Scientist: The target is a molybdenum transporter from Flavobacteriales, possibly just one domain of it. Its sequence is: MNYKIKSRIWIEGTNGTYLAEGRITLLKEIMITGSISSAAKKMKMSYKKAWEIIDGMNKEAKNPVVIRVSGGKGGGGTQVTDEGIKMIKLFESLNKKCQQYLDKELKKVVF

The binder is a nanobody, numbered sequentially rather than by an antibody scheme, and it starts as: DVQLVESGGGLVQPGGSLRLSCAASESISKIRTMAWYRQGPGEQRELVAVISVEGVTLYADSVKGRFTISRDNAKNMVYLLMSNLRPEDTAVYYCNRVGRSPWGQGTQVTVSS

Co-folded model of the target and the binder:
Amino acid sequence: MNYKIKSRIWIEGTNGTYLAEGRITLLKEIMITGSISSAAKKMKMSYKKAWEIIDGMNKEAKNPVVIRVSGGKGGGGTQVTDEGIKMIKLFESLNKKCQQYLDKELKKVVF
Amino acid sequence: DVQLVESGGGLVQPGGSLRLSCAASESISKIRTMAWYRQGPGEQRELVAVISVEGVTLYADSVKGRFTISRDNAKNMVYLLMSNLRPEDTAVYYCNRVGRSPWGQGTQVTVSS
């Protein structure tokens, strides 16, 4: 019998969730597509929901994680900032360490 | 608009290395974040690596530990050093300012014995 332990972590800011796996995924999709609208469509969420998530993250952030950029031909866009990239790295590192700890502790458990 | 020209692709054996270059028509320090993408046959374009103006990097899980992105702001160049290449890395590689039109023509990387 081989068991696996699963976990979900998120980071709360002052007024709500700051970072979570779904939010990190949204940031990555914005980096692929250059737009909140396209990222939301790919993640099968409404544009309104995606925008609320981004706005919420920016309000909890020390510096904005997503900004609007001026466009030339082809319109404007959306950019994940240096702060956003750092937060992706931070969250993924914490999540990995958490999972590694839980995997280690699971080996000590007797069922 | 910023013009981006990718180069350095080619045919290489599994386990081999290549260095891709991306030349920009204007200062990439004003653009801030630069990225490499790839698109395999019949696949959607995917993010491979990102580098901020301050040098903070992100990598796709599939390339972490094998690929290194770097930038030379003075020369308006972005690089992707690819090592320990696998057949799954076969794709057209694009440099871009994080998913913004227009895209360059890309550079073909083919990993085959």

Where does it sit?

Colleague: Against helical stretches of the target around M31 and I32 and from D82 to K89. The binder's framework residues Y37 and L47 meet the first, and CDR2 lies along the second. All structures and binding effects here are computed, and would need experiments to confirm them.

Scientist: In the binder's CDR3, R100 only grazes target V69, S70 and G71. Is it true that R to K at position 100 leaves binding unaffected?

Colleague: Yes, predicted binding is essentially unaffected. Lysine finds no lasting contact, and arginine probably has little to lose. The starting sequence remains our working design.

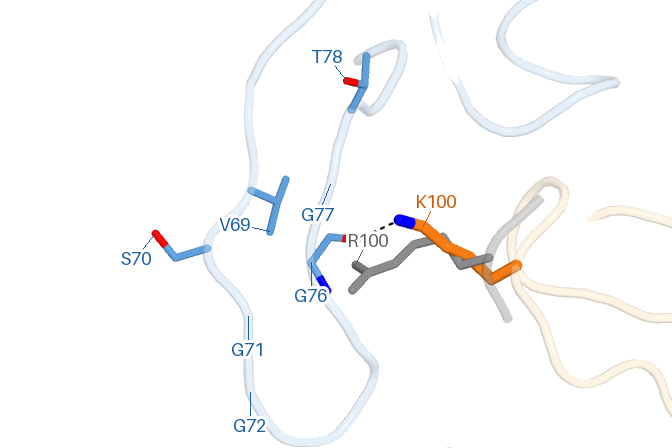
R to K at position 100 near target V69, S70 and G71, with the old side chain gray, the new one orange and target residues blue. Dashes in these pictures mark polar contacts in a single prediction; only those that persist from model to model count as bonds in the text.

Scientist: Binder G99 skims the target from M31 to G34. Any binding benefit from G to L at position 99?

Colleague: No predicted benefit, and no harm. Leucine rests against target T33, while contacts shift in CDR2 with no apparent net gain. Glycine stays.

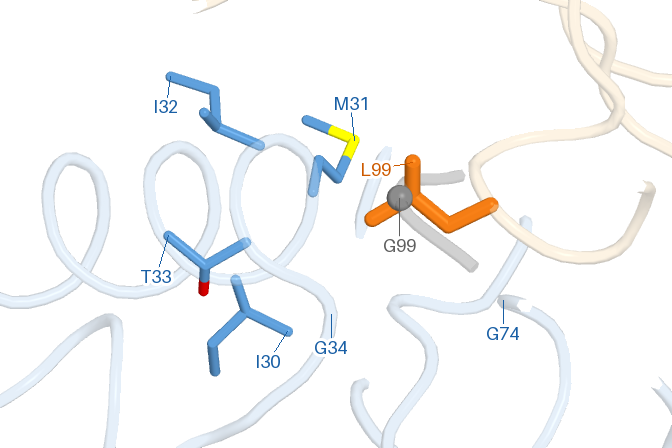
G to L at position 99, beside target I30 through G34.

Scientist: V50, in CDR2, just reaches target M31 and I85. Which direction does affinity move with V to Y at position 50?

Colleague: Sharply downward, in the prediction. The mutant cannot be placed reliably on the target. A likely reason is that the space beside M31 and I85 is too small for an aromatic ring.

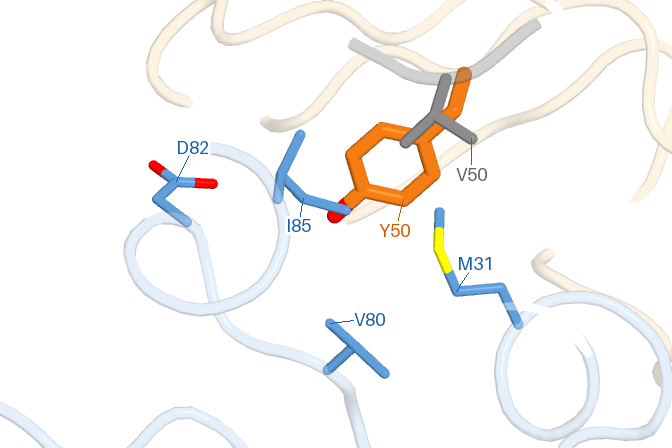
V to Y at position 50, with target M31, V80, D82 and I85.

Scientist: S29, in CDR1, has no stable contact with the target. Does S to V at position 29 improve affinity?

Colleague: Yes, predicted affinity improves greatly, and this becomes the working design. Valine makes no stable contact either, but binder R32 now forms a salt bridge with target D82, and binder V56 meets target K89. The effect seems indirect, perhaps because the branched side chain changes how CDR1 sits.

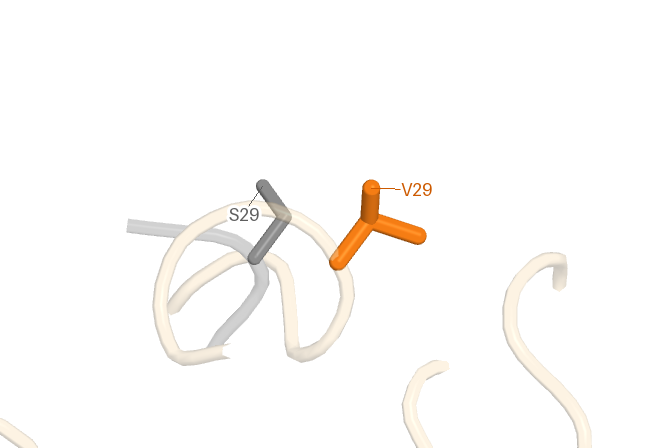
S to V at position 29, with no target residue near enough to draw.

Scientist: Binder R32 now lies against target D82 and pairs with its charge. True or false: R to I at position 32 would outperform the working design.

Colleague: False, it is predicted to underperform. Isoleucine only brushes target Q79, and binder E54 ends up near D82, acid beside acid. Losing a positive partner for D82 plausibly explains the decline, so arginine stays.

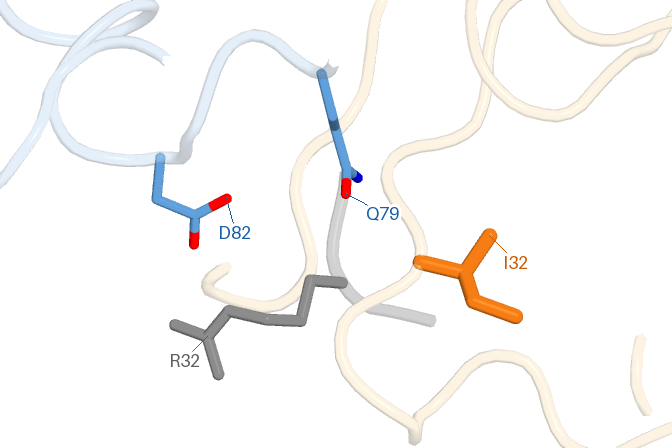
R to I at position 32, with target Q79 and D82.

Scientist: Binder V53, in CDR2, makes glancing contact with target D82. Describe the binding consequence of V to F at position 53.

Colleague: Decline, as modelled. Phenylalanine engages D82 no more closely, and binder R32 loses its packing there. The larger hydrophobic group probably offers a carboxylate nothing useful.

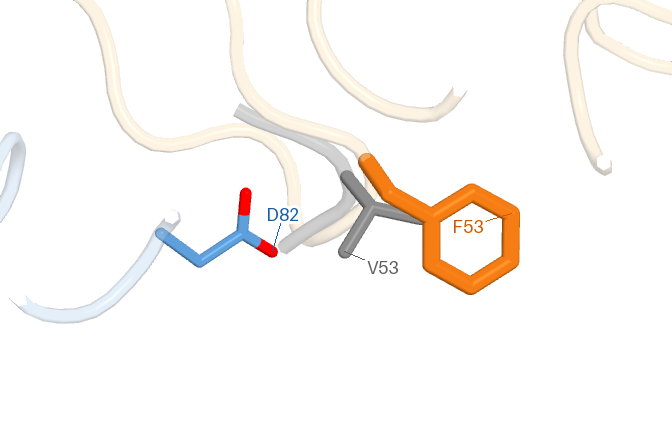
V to F at position 53, next to target D82.

Scientist: Binder E54 forms a salt bridge with target K86. Would E to W at position 54 leave binding unaffected?

Colleague: No, predicted binding drops steeply. Tryptophan leans on target D82 and the salt bridge disappears, as does the packing of binder R32 on D82 and binder V56 on target I85. The bulky ring may unsettle its neighbours, so the lost charge need not be the cause.

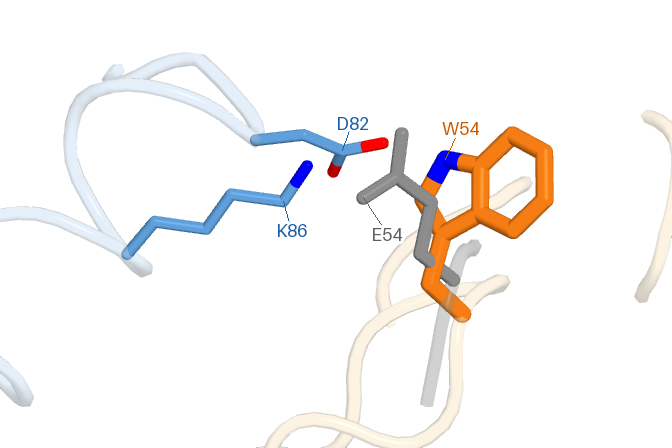
E to W at position 54, with target D82 and K86.

Scientist: Binder T33, in CDR1, hydrogen-bonds to target D82 and touches I85, while binder R100 now rests on target V69. Any benefit from T to P at position 33 together with R to L at position 100?

Colleague: Yes, a predicted benefit, and both enter the working design. Proline sits against target Q79 and I85, and leucine against V69, G77 and Q79. Target D82 loses binder R32 but gains hydrogen bonds from binder S52 and the V53 backbone. Proline may stiffen CDR1 and leucine may add nonpolar contact, but this mutant cannot separate their effects.

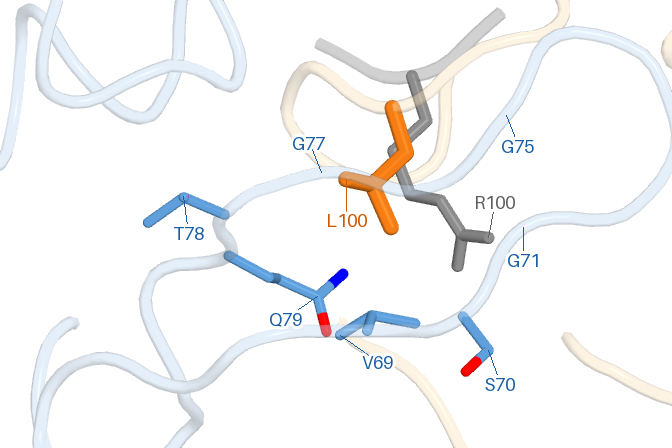
R to L at position 100, with target V69, G77 and Q79.

Scientist: Binder T57, in CDR2, hydrogen-bonds through its backbone to target K89. Which way does affinity move with T to V at position 57?

Colleague: Nowhere; computed affinity stays put. Valine keeps the same bond, which does not depend on threonine's hydroxyl. The working design is unchanged.

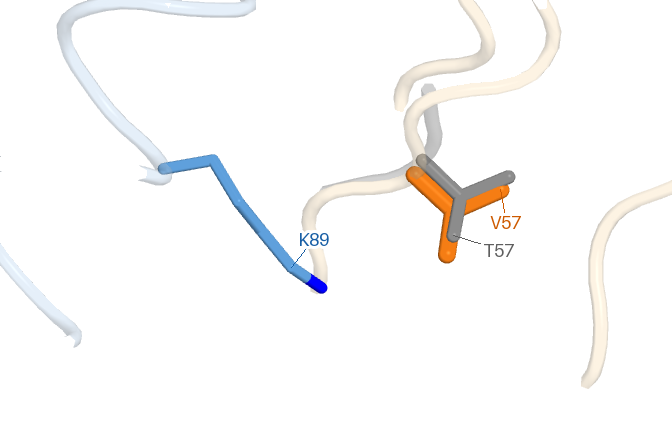
T to V at position 57, beside target K89.

Scientist: Binder P33 nestles against target Q79 and I85. Can you tell me whether P to Y at position 33 improves affinity?

Colleague: No, predicted affinity falls a long way, and no dependable binding arrangement emerges. Threonine and proline both fit here, which suggests that tyrosine is too large.

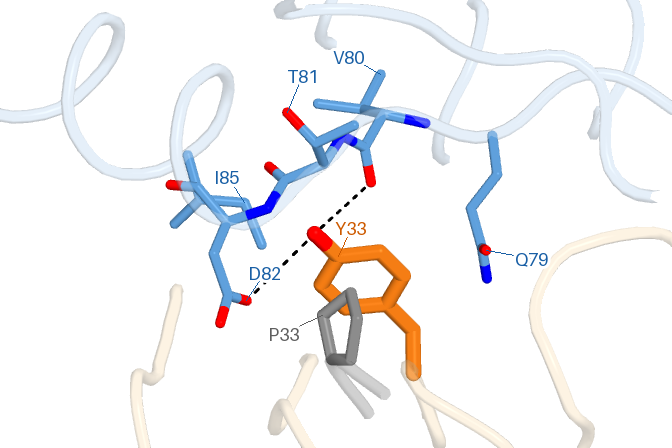
P to Y at position 33, with target Q79, D82 and I85.

Scientist: Binder L100 contacts target V69, G77 and Q79. True or false: L to S at position 100 would beat the working design.

Colleague: False, the two are predicted to tie. Serine gives up those contacts and merely grazes target G74, while binder T57 gains a hydrogen bond to target K89. Leucine stays, though its packing looks dispensable. That hints that proline matters more in the earlier pair, without isolating it.

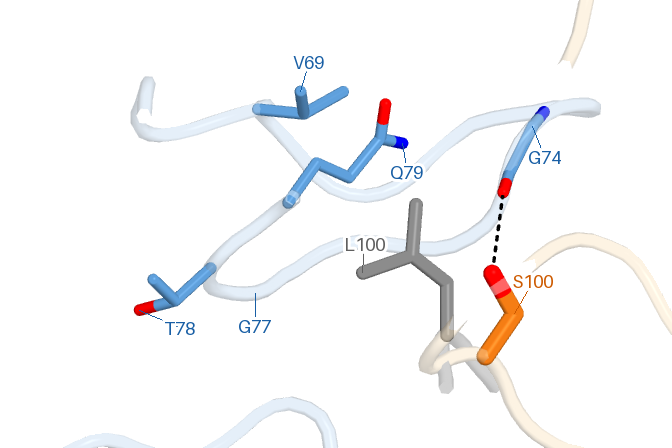
L to S at position 100, with target V69, G74, G77 and Q79.

Scientist: Binder L58, in CDR2, lies against target I85, I88 and K89, and binder G99 shares a backbone hydrogen bond with target M31. Is binding unaffected by L to F at position 58 plus G to S at position 99?

Colleague: No, it is expected to drop heavily. Phenylalanine keeps I88 and reaches target K28, but leaves I85 and K89. Serine hydrogen-bonds to the M31 backbone, while binder Y37, S52 and V56 each lose some packing. Both target patches seem disturbed, and either mutation could be responsible.

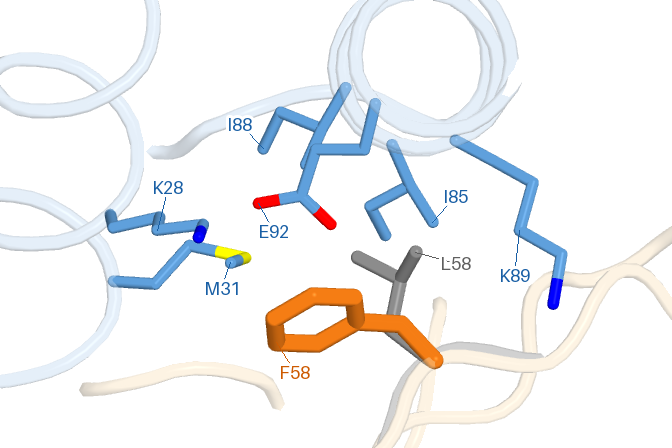
L to F at position 58, with target K28, I85, I88 and K89.

Scientist: Binder S101, in CDR3, lightly touches target G74 and G75. Any binding benefit from S to T at position 101?

Colleague: Neither benefit nor harm is predicted. Threonine hydrogen-bonds to the backbone of target G76, but binder Y37 loses its packing on target M31, among other shifts. Gains and losses may cancel, and serine stays.

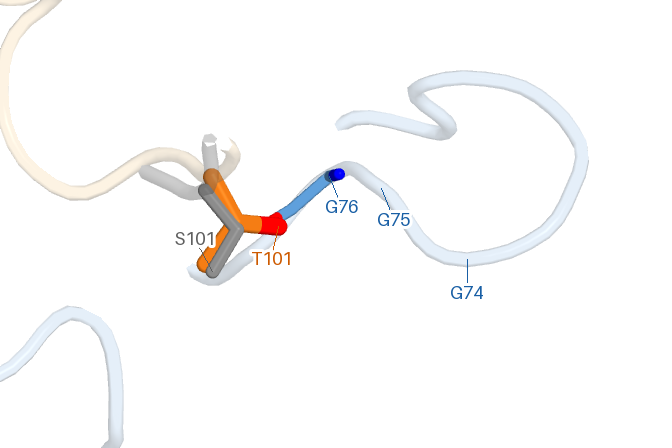
S to T at position 101, near target G74, G75 and G76.

Scientist: Binder E54 now hydrogen-bonds through its backbone to target D82, with their negative charges close together. Which direction does affinity move with E to L at position 54?

Colleague: It holds level in the prediction, so glutamate stays. Leucine keeps the backbone bond and removes the like charge, and binder R32 reaches target V69. The acid seems optional in this design, which fits the idea that tryptophan's trouble is its bulk.

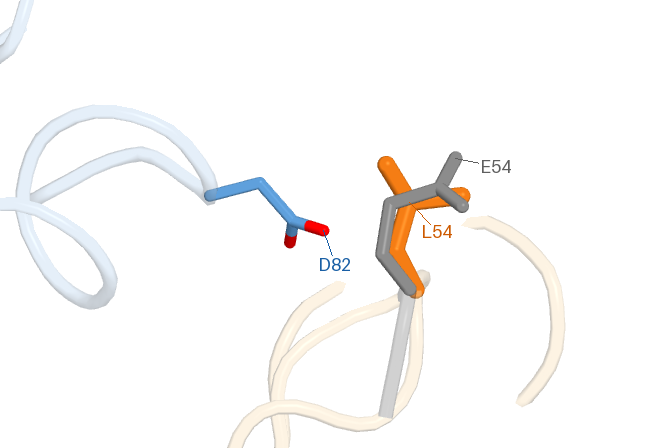
E to L at position 54, beside target D82.

Scientist: Binder G99 still has its backbone bond with target M31. Does G to A at position 99 improve affinity?

Colleague: No, modelled affinity is steady, and glycine remains. Alanine only skims target I30 through G34, without that bond, and binder Y37 and L47 lose some packing. The contacts do not explain why those losses cost so little.

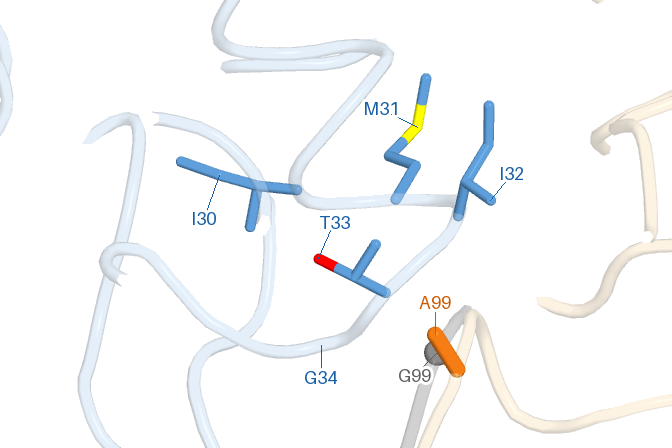
G to A at position 99, alongside target I30 through G34.

Scientist: Binder V50 now rests on target I85. True or false: V to S at position 50 would outperform the working design.

Colleague: False, it is expected to bind less well. Serine hardly reaches target M31 and I85, binder S52 loses its hydrogen bond to target D82, and binder V56 comes away from I85. Taken with the tyrosine result, this suggests a nonpolar space that suits something about valine's size.

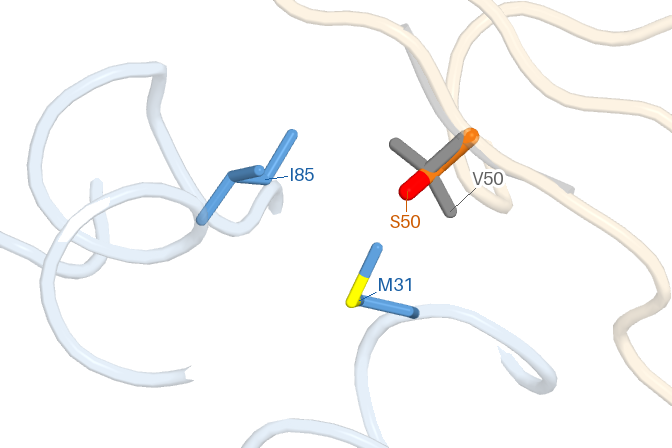
V to S at position 50, with target M31 and I85.

Scientist: Back to binder L58, against target I85, I88 and K89. What is the binding consequence of L to F at position 58 alone?

Colleague: Decline, by the prediction. Phenylalanine holds only I88, and binder V56 again loses I85. A flat ring probably follows this helix less well than branched leucine. The drop is smaller than with the pair, so serine at position 99 seems to add harm in that combination.

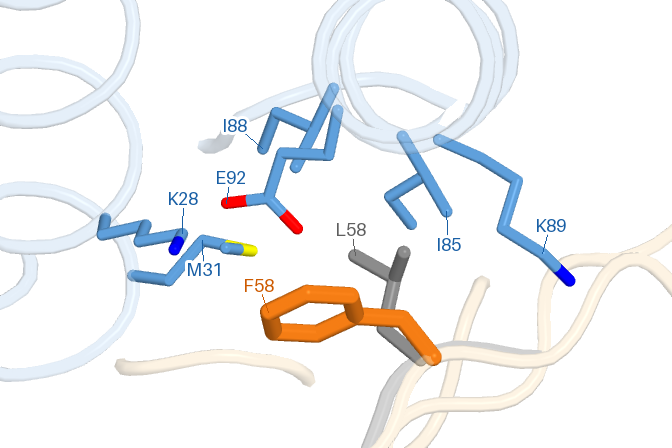
L to F at position 58, near target I85, I88, K89 and E92.

Scientist: Binder V98, in CDR3, leans on target M31. Is it true that V to Q at position 98 leaves binding unaffected?

Colleague: No, predicted binding rises, and glutamine joins the working design. It keeps M31, adds contact with target Q79 and V80, and hydrogen-bonds to the V80 backbone, while its own backbone pairs with that of target G34. Binder V50 also settles against M31. The longer reach and polar tip plausibly outweigh two losses: binder G99's bond to M31, and binder L100's contact with target G77.

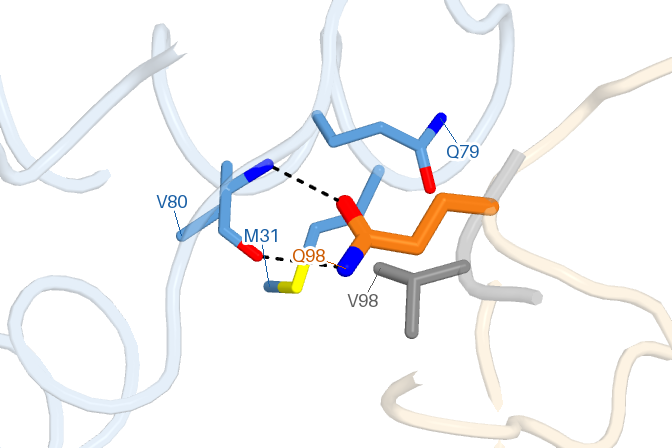
V to Q at position 98, with target M31, Q79 and V80.

Scientist: Which design comes out best overall?

Colleague: The one carrying S to V at position 29, T to P at position 33, V to Q at position 98 and R to L at position 100. It is predicted to bind far better than the start, with a confidently modelled interface. Its sequence is: DVQLVESGGGLVQPGGSLRLSCAASESIVKIRPMAWYRQGPGEQRELVAVISVEGVTLYADSVKGRFTISRDNAKNMVYLLMSNLRPEDTAVYYCNRQGLSPWGQGTQVTVSS

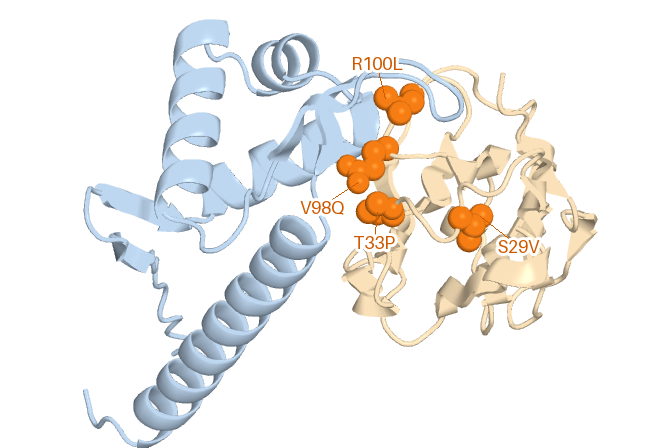
The whole final complex, with the target pale blue, the binder pale orange and the side chains that differ from the start as orange spheres.

Scientist: So what does this target want from a binder?

Colleague: The predictions favor closely fitted nonpolar contact on its two helical patches. Binder Y37 and L47 cover target M31 and I32, while binder P33, V50, V56 and L58 gather around target I85. Size appears to matter: compact proline suits position 33, valine 50 and leucine 58. Around that core, binder S52 and the CDR2 backbone supply hydrogen bonds to target D82 and K89, and glutamine at 98 combines packing with a bond to the target's backbone. Valine is strongly favored at binder position 29, apparently without any lasting contact of its own.

Binder positions 57, 100 and 101 tolerate the substitutions tried, as does 99 when changed alone, and 54 accepts leucine. The predictions argue against serine at 50, against replacing R32 with isoleucine while it pairs with target D82, and most consistently against bulky aromatic side chains at binder positions 33, 50, 53, 54 and 58.